# A nanobody against a bacterial DUF2853 family protein

The surface this nanobody covers is mostly helical. One side is a stretch running from a lysine and a histidine through a short turn to a few small, hydrophobic and polar residues. The other is a helix carrying arginine and lysine side chains. The target is a bacterial protein of the DUF2853 family, possibly a single domain of it.

Target sequence: MADWAADVKKYAPDADDTVIAGIVKHCGIALQSADSSLVSFSDPAELARVRESFLKKKLGLTEDDASLDAAISSVGAKLAGTSRRNRVTVYYLLADHFGKLSLFG

Starting nanobody: QVQLVESGGGLVQAGGSLRLSCAASGYTFSTYDMGWFRQAPGKEREGVAAMTSDGSKALYADSVKGRFTISRDKGKNTVYLQMDSLKPEDTATYYCAAGDDIYSMGDFDQWGQGTQVTVSS

Structure prediction before any mutation:
């Protein structure tokens, strides 16, 4: 928990710990493996899962695929200063981008 | 509507093995990521293992890595959990679940009724 929240707060210093904990719970056991706790921005299949599952189904977004992919790329660009792109941080920044953080709090 | 039916639970001595099965009906099984969850009395339900719809990736909770193996058989619309080296701490009701994404197990929304596993010391 603390490691996930600390990383989120590098990019969103005012992030609510309850929201972060909700995102951690949402990810589940994906966070218990080094590989699956990161998002690979070079893997189109993984990015498609982020778009189809997290953005469309969890966040309820109805924008077209190009718009959703652009948001994913924008979050990836914010994280380009590190090789570790934590799934919790990616999901937090996407939910923040679309104004959907309350789904987790 | 999908129905998920777990089987294979029971009483087993510590160090023993069980194989849980989850039969799916009412859906195209091949479109869902599948997972196993468990809940012990007085505790929150927790994810145990998950597998992608195409079988290419599997995830495991740290507490079961190396002891439990998830697998699936598209021809039988069935997912399995092989549980080896069982410990008393593994005692719980085990649930099969289906969802869209193993990386978002909190969203799995299609559940079986559960099967009891009891591991005696």
């Amino acid at each position: 928990m603390a490691d996930w929240a600390a990383d989120v707060k590098k990019y969103a210093p005012d992030a609510d710990d309850t929201v972060i904990a909700g995102i951690v719970k949402h990810c589940g056991i994906a966070l218990q493996s080094a590989d699956s706790s990161l998002v690979s921005f070079s893997d189109p299949a993984e990015l498609a899962r982020v778009r189809e599952s997290f953005l469309k189904k969890k966040l309820g977004l109805t924008e077209d695929d190009a718009s959703l992919d652009a948001a994913i790329s924008s979050v990836g660009a914010k994280l380009a200063g590190t090789s570790r792109r934590n799934r919790v941080t990616v999901y937090y920044l996407l939910a923040d981008h679309f104004g959907k953080l309350s789904l987790f709090g | 509507q999908v129905q998920l039916v777990e089987s294979g639970g029971g009483l087993v001595q510590a160090g023993g093995s069980l194989r849980l099965s989850c039969a799916a009906s009412g859906y195209t099984f091949s479109t869902y990521d599948m997972g196993w969850f468990r809940q012990a009395p007085g505790k929150e339900r927790e994810g145990v293992a998950a597998m992608t719809s195409d079988g290419s990736k599997a995830l495991y909770a740290d507490s079961v890595k190396g002891r439990f193996t998830i697998s699936r058989d598209k021809g039988k619309n069935t997912v399995y959990l092989q549980m080896d080296s069982l410990k008393p701490e593994d005692t719980a009701t085990y649930y099969c679940a289906a969802g869209d994404d193993i990386y978002s197990m909190g969203d799995f929304d299609q559940w079986g009724q559960g099967t009891q596993v009891t591991v005696s010391s």

All structures and outcomes here are computer predictions, untested by experiment. Numbering is sequential along each chain and follows no antibody scheme. In each trial, a script makes substitutions in the running best, and the variant is compared with that design.

## CDR3 along the target's turn

Trial 1 changes binder Asp100 to Tyr and Met105 to Val. Asp100 forms a salt bridge with target Lys57, while Met105 rests against target Ile29. The pair is predicted to be harmless but no improvement, so the starting design stays. Tyr100 still leans on Lys57, without the charge pairing. Val105 lies against target Gly28 and makes a main-chain hydrogen bond with target His26. The lost salt bridge may be dispensable, or the two changes may offset each other.

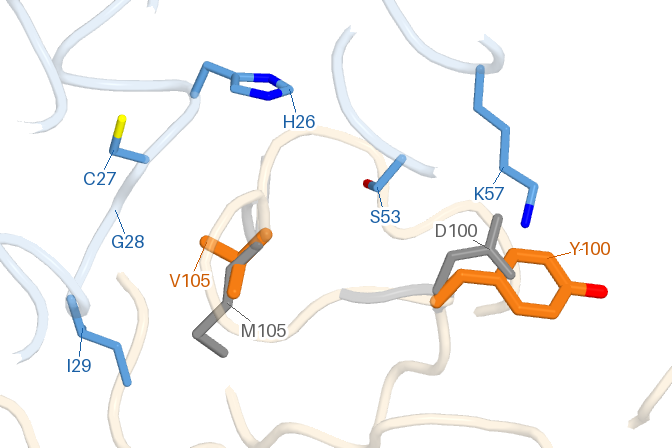
Binder Asp100 to Tyr and Met105 to Val near target His26, Gly28, Ile29 and Lys57, with old side chains gray, new ones orange and target residues blue. The close-ups each come from a single predicted structure, whose polar contacts are dashed; some don't hold up in repeat predictions, and the text doesn't count them.

Trial 2 changes only binder Met105 to Asp, replacing the side chain that touches target Ile29. Predicted binding is weaker, and the variant is dropped. Asp105 sits against target Gly28 and hydrogen bonds to the backbones of His26 and Ile29. Its neighbours shift, however: binder Gly106 loses its backbone bond to target His26, and binder Asp107 trades its packing on His26 and its salt bridge with target Lys58 for a bond to target Ser53. Two nearby negative charges may be unsettling the loop.

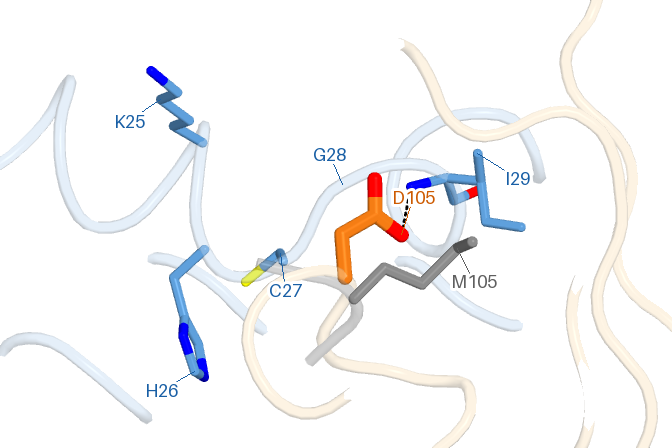
Binder Met105 to Asp beside target Lys25 through Ile29.

In trial 3, binder Asp107 becomes Ser. The aspartate packs against target His26, hydrogen bonds to it and pairs with target Lys58. This substitution is predicted to be helpful, and it enters the running best. Ser107 only grazes His26, so the contacts do not explain the gain. One possibility is that the aspartate costs more in lost hydration or loop strain than its interactions repay.

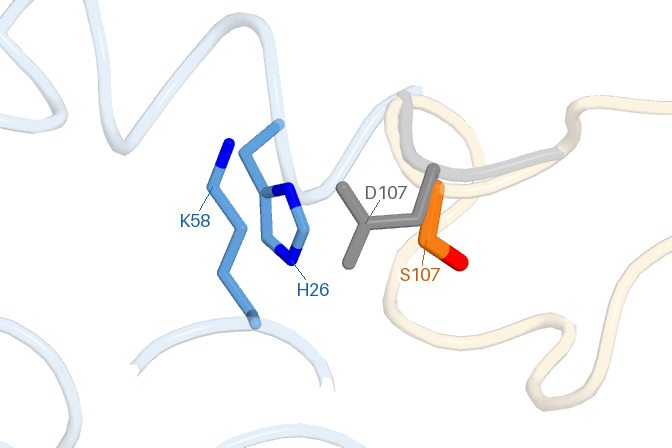
Binder Asp107 to Ser with target His26 and Lys58.

## CDR1 opposite target Arg49

Trial 4 takes binder Asp33 to Trp. This CDR1 aspartate forms a salt bridge with target Arg49. Predicted binding is far weaker, and Asp33 stays. The variant has no reliable modelled placement, leaving no new contacts to read. Tryptophan removes the negative charge and adds a large ring, and either could be responsible.

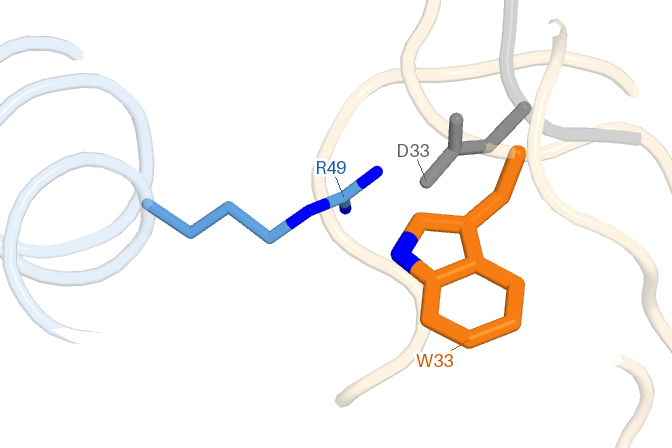
Binder Asp33 to Trp beside target Arg49, with the variant laid onto the earlier design's pose.

Trial 5 combines binder Asp33 to Leu with Asp100 to Pro. Besides Asp33's link to target Arg49, this involves Asp100's salt bridge with target Lys57 and the hydrogen bond it now makes to target Ser53. Together they are predicted to be very harmful and are discarded. The binding geometry is again uncertain. Losing the charge at 33 is common to this trial and the previous one, though proline could also distort CDR3.

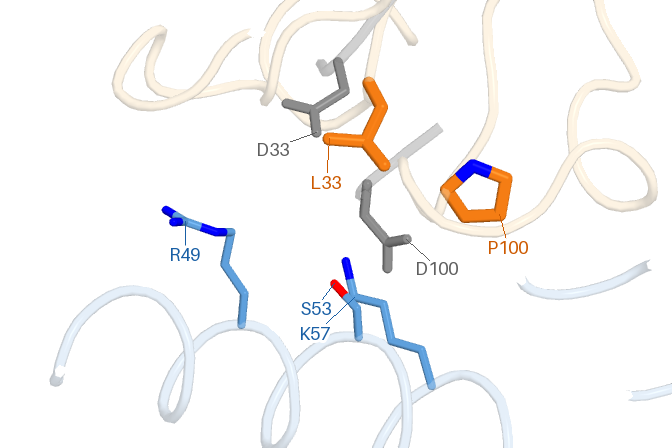
Binder Asp33 to Leu and Asp100 to Pro with target Arg49, Ser53 and Lys57.

## The CDR loops between target His26 and Arg49

Trial 6 changes binder Thr52 to Ser and Met105 to Asp. Thr52, in CDR2, only brushes target Arg49. In the running best, Met105 touches target Gly28 and Ile29 and shares a backbone hydrogen bond with His26. Predicted binding is stronger, and both substitutions are carried forward alongside Ser107.

Ser52 remains at the margin of Arg49. Asp105 makes main-chain bonds with target His26 and Cys27, lies against Gly28 and hydrogen bonds to the backbone of Ile29. Aspartate suits such turns because its short side chain can accept a bond from an exposed backbone NH. The contrast with trial 2 may reflect the absence of Asp107, but Ser52 arrives at the same time, so the credit cannot be assigned.

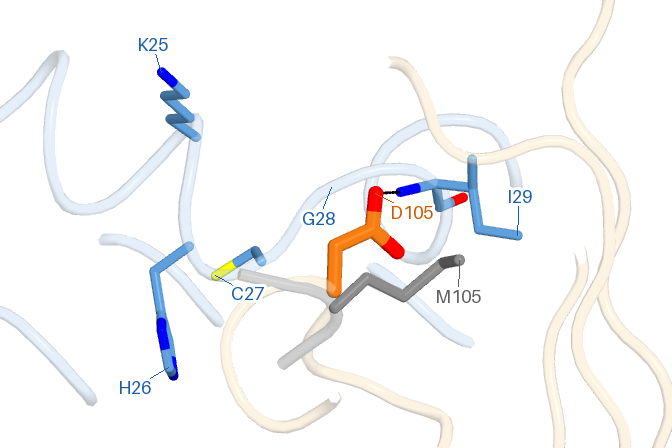
Binder Met105 to Asp against target Lys25, His26, Cys27, Gly28 and Ile29.

Trial 7 pairs binder Asp101 to Asn with Ser104 to Phe. Asp101 forms a salt bridge with target Arg49 and touches Ser53, while Ser104 nestles against target His26 and hydrogen bonds to it. The variant is set aside, with much weaker predicted binding. Asn101 keeps the Ser53 contact but loses the salt bridge. Phe104 reaches target His26, Phe54, Lys58 and Tyr91, and binder Asp105 loses its bond to target Ile29. The missing charge, a ring that displaces the loop, or both could outweigh the added packing.

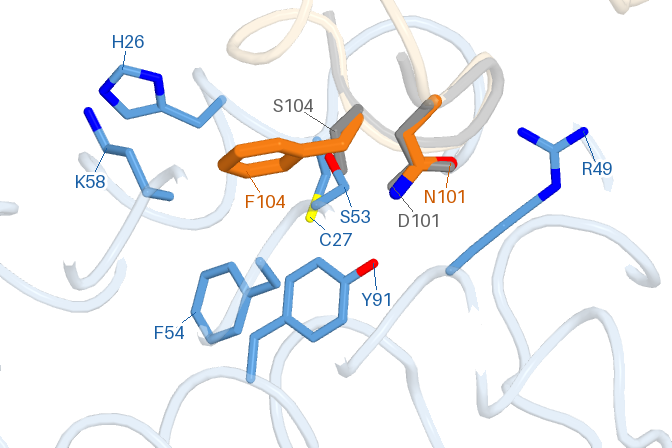
Binder Asp101 to Asn and Ser104 to Phe among target His26, Arg49, Ser53, Phe54, Lys58 and Tyr91.

In trial 8, binder Ser104 goes to Leu and Gly106 to Lys. Both original residues hydrogen bond to target His26, the glycine through its backbone. The combination is predicted to be harmful and is not kept. Leu104 settles against target Cys27, Phe54 and Tyr91. Lys106 retains the backbone bond and lies along target Lys25 and His26. Placing a positive charge beside Lys25 may be costly, as may giving up glycine's flexibility, but neither substitution is isolated here.

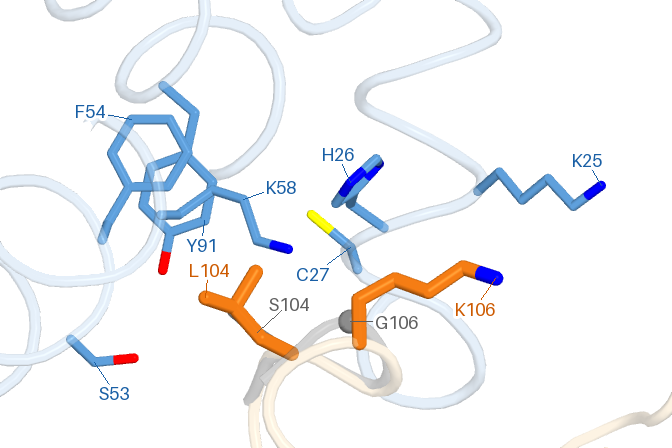
Binder Ser104 to Leu and Gly106 to Lys with target Lys25, His26, Cys27, Phe54 and Tyr91.

Trial 9 changes binder Asp101 to Gln and Asp105 to Ala. The first aspartate pairs with target Arg49, and the second bonds along the target backbone at His26, Cys27 and Ile29. Predicted binding weakens sharply, so both aspartates remain. No dependable complex emerges. Removing polar anchors on both sides of the site at once plausibly leaves CDR3 poorly held.

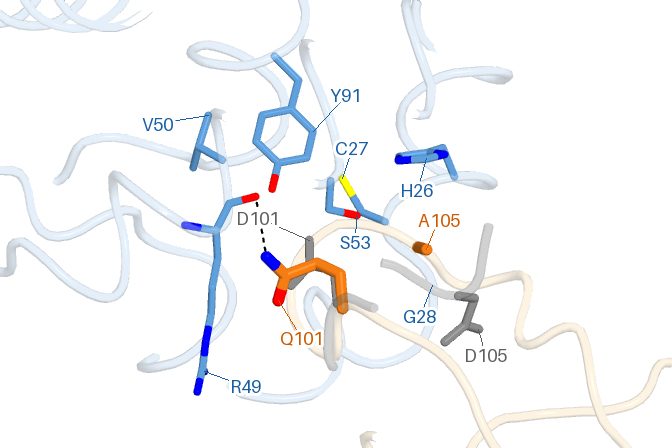
Binder Asp101 to Gln and Asp105 to Ala near target His26, Cys27, Gly28, Arg49 and Ser53.

## CDR2 on target Ile29 and Ala30

Trial 10 changes binder Leu59 to Tyr. The leucine covers target Ile29, Ala30 and Ser36. On its own, this substitution is predicted to be very harmful, and Leu59 is retained. Tyr59 touches target Ser33 and Ser36 but leaves Ile29 and Ala30. The longer, flat ring seems unable to fit the small hydrophobic patch that leucine occupies.

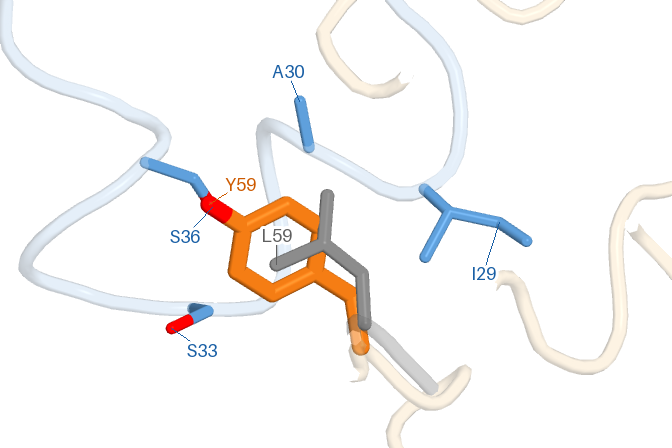
Binder Leu59 to Tyr with target Ile29, Ala30, Ser33 and Ser36.

## CDR3 against the target's basic helix

Trial 11 returns binder Ser107 to Asp. The serine makes only glancing contact with target His26 and Ser53. Predicted binding is weaker, so Ser107 stays. Asp107 hydrogen bonds to Ser53 and forms both a backbone hydrogen bond and a salt bridge with target Lys57, while binder Asp100 loses its bond to Ser53. The aspartates may be competing for the same partners in an already acidic loop. As in trial 3, the design with more contacts at 107 fares less well.

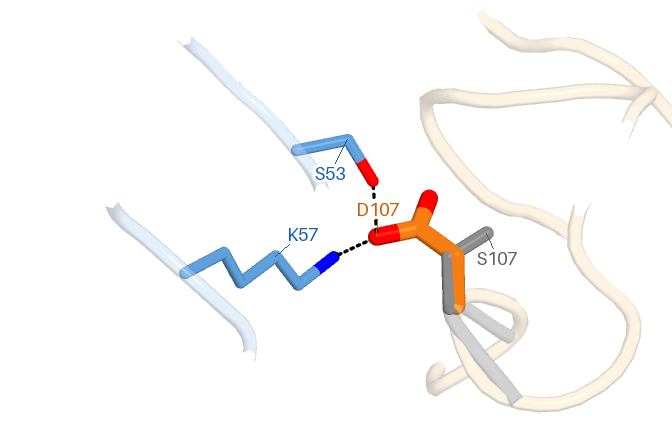
Binder Ser107 to Asp beside target Ser53 and Lys57.

Trial 12 makes two substitutions, binder Asp101 to Arg and Gly106 to Gln. These residues provide a salt bridge to target Arg49 and a backbone bond to target His26, respectively. The predicted harm is large, and neither is kept. The variant cannot be placed with confidence. An arginine facing Arg49 would turn attraction into repulsion, although the loss of glycine may contribute too.

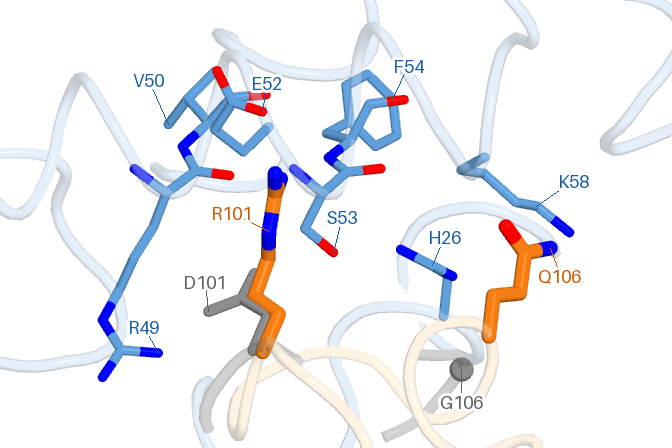
Binder Asp101 to Arg and Gly106 to Gln near target His26, Arg49 and Ser53, with the variant laid onto the earlier design's pose.

Trial 13 changes binder Asp101 to Glu, at the contact with target Arg49 and Ser53, and Ser104 to Arg, at the contact with target His26. Predicted binding is much weaker, and the running best stands. The modelled arrangement is too uncertain to interpret. Glutamate keeps the charge but may be too long, or a bulky positive residue at 104 may suit this basic surface poorly.

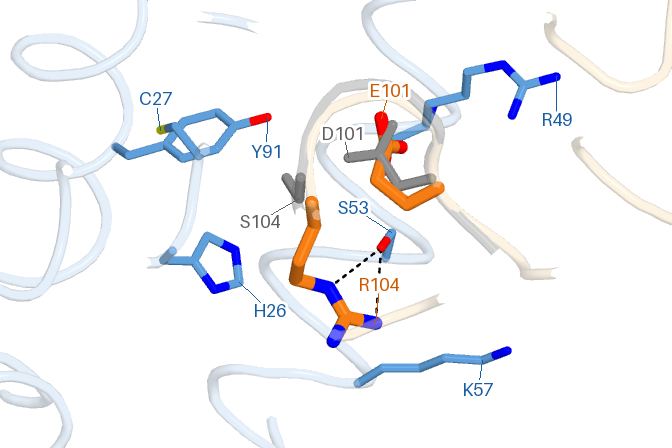
Binder Asp101 to Glu and Ser104 to Arg with target His26, Arg49, Ser53 and Lys57.

## The CDR3 tip and its neighbours

Trial 14 changes binder Ser104 to Thr, adding a methyl group to the residue that hydrogen bonds with target His26. This is predicted to be harmless, though with no gain Ser104 stays. Thr104 loses the hydrogen bond and packs against target His26, Cys27 and Tyr91. Modest extra packing appears able to stand in for that bond.

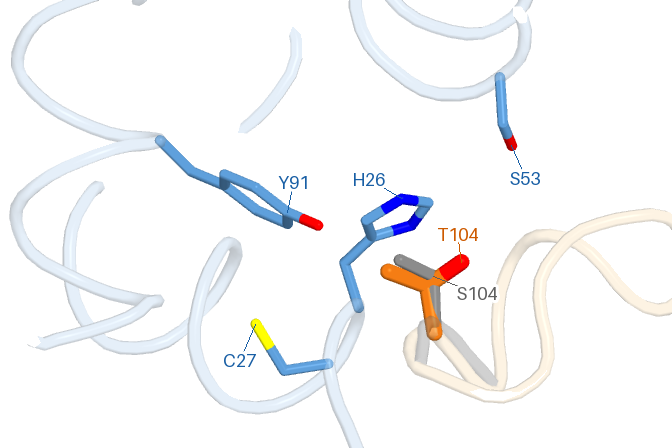
Binder Ser104 to Thr with target His26, Cys27, Ser53 and Tyr91.

Trial 15 combines binder Leu59 to Tyr with Asp105 to Arg. Both original residues touch target Ile29, the leucine by packing and the aspartate by a hydrogen bond to its backbone. The pair is predicted to be severely harmful and is discarded. There is no trustworthy structure to inspect. Since Tyr59 alone carries a large predicted cost, this trial says little about Arg105.

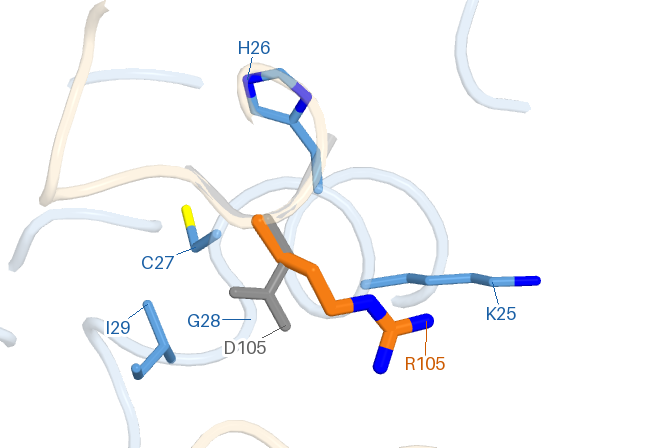
Binder Asp105 to Arg beside target Lys25 through Ile29.

In trial 16, binder Ser104 becomes Leu and Asp105 returns to Met. The serine bonds to target His26, and the aspartate follows the target backbone from His26 to Ile29. Predicted binding is about the same, leaving the running best unchanged. Leu104 packs against target His26, Phe54 and Tyr91. Met105 keeps the backbone bond to His26 and touches Ile29, and binder Ser107 gains a hydrogen bond to His26. Hydrophobic packing may be replacing the lost polar contacts. Leucine at 104 is tolerated in this setting, which points suspicion at Lys106 in trial 8.

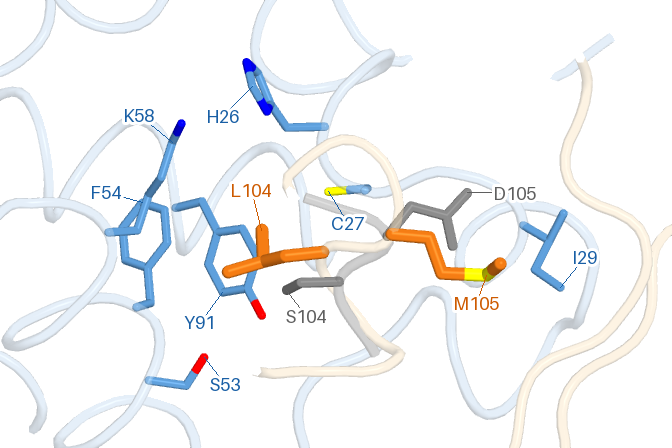
Binder Ser104 to Leu and Asp105 to Met among target His26, Ile29, Phe54 and Tyr91.

Trial 17 changes just binder Asp105 to Leu, at the contact with target His26, Cys27, Gly28 and Ile29. Far weaker binding is predicted, and Asp105 remains. Leu105 keeps the His26 backbone bond and touches Ile29, but the bonds to Cys27 and Ile29 are gone, and binder Leu59 loses contact with target Ser36. Methionine makes much the same contacts in trial 16, so they do not explain the size of the drop. Leucine's branched end may simply fit the turn less well.

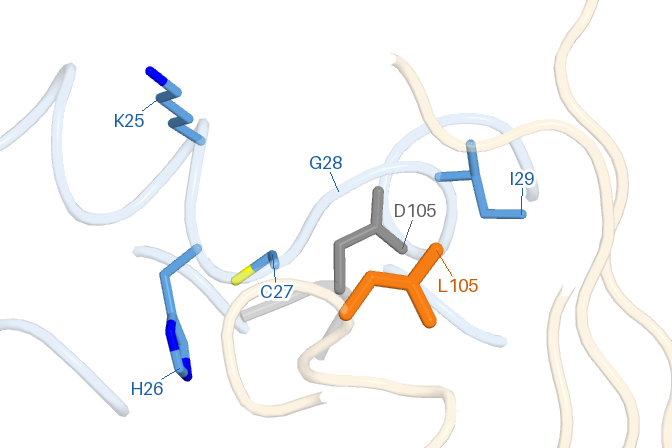
Binder Asp105 to Leu with target Lys25, His26, Cys27, Gly28 and Ile29.

## The contacts with target Arg49 and Ile29

Trial 18 takes binder Asp101 to Leu, replacing the residue that pairs with target Arg49 and touches Ser53. The substitution is predicted to be very harmful and is dropped. The nanobody no longer has a well-defined modelled position. With nothing else changed, this is the clearest evidence that Asp101 matters, probably because leucine has a similar shape but cannot pair with the arginine.

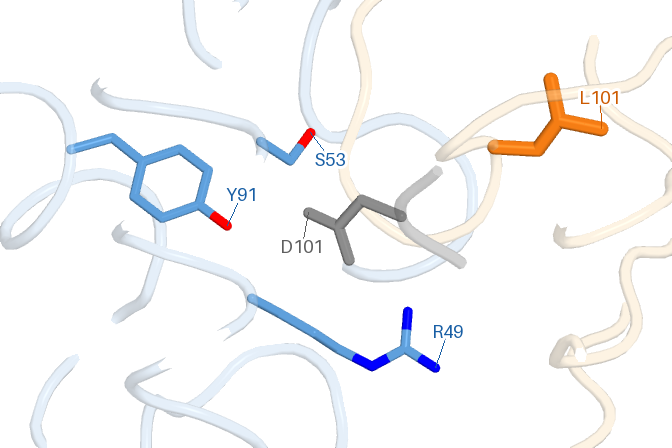
Binder Asp101 to Leu near target Arg49, Ser53 and Tyr91, with the variant laid onto the earlier design's pose.

Trial 19 changes binder Leu59 to Thr and Asp105 to Leu. Leu59 spans target Ile29, Ala30 and Ser36, while Asp105 bonds to the backbone of the adjoining turn. Predicted binding falls steeply, and neither change is kept. Thr59 reaches only Ile29, and Leu105 touches target Gly28 while holding the His26 backbone bond. Leu105 alone could account for the result, so the cost of Thr59 is unknown.

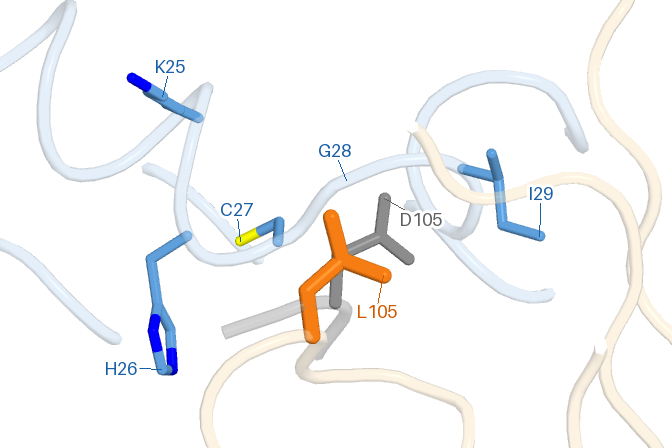
Binder Asp105 to Leu against the target stretch from Lys25 to Ile29.

## What this target wants from a binder

The overall best is the design from trial 6, carrying binder Thr52 to Ser, Met105 to Asp and Asp107 to Ser. Its predicted binding is far stronger than that of the starting nanobody, and its interface is modelled with confidence.

Final nanobody: QVQLVESGGGLVQAGGSLRLSCAASGYTFSTYDMGWFRQAPGKEREGVAAMSSDGSKALYADSVKGRFTISRDKGKNTVYLQMDSLKPEDTATYYCAAGDDIYSDGSFDQWGQGTQVTVSS

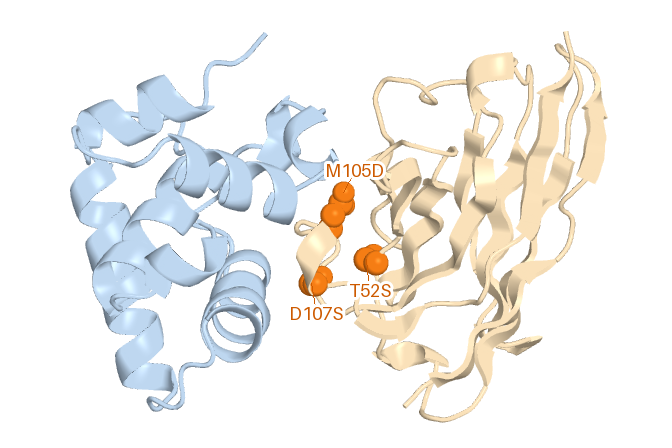
The whole final complex, with the target pale blue, the binder pale orange and the side chains that differ from the start as orange spheres.

The predictions favor aspartates at binder positions 33 and 101, both facing target Arg49. Every variant that replaces either fares much worse, including the one with Glu101, although that one also carries Arg104. Asp100's salt bridge with target Lys57 looks more negotiable. At 59, the predictions favor leucine lying across target Ile29 and Ala30.

Along the target's turn, they favor a CDR3 that keeps its backbone bonds to target His26, with Asp105 and Gly106 followed by a small, neutral Ser107. Position 104 accepts serine or threonine, and leucine when paired with Met105. Binder Tyr103 packs against target Ala30, Ser36, Arg49 and Arg87, while framework residues Glu44, Asp62 and Lys65 hold the edge at target Lys25 and Gln32. No trial varies these four, so their importance is untested.

The predictions argue against Tyr59, Leu105 and Asp107, and against removing the negative charge opposite target Arg49. Every variant that adds a positive side chain to CDR3 also fares worse, though always alongside another change. Even on this basic surface, an extra salt bridge is no guarantee of stronger predicted binding, and each substitution has to be judged with its neighbours in the loop.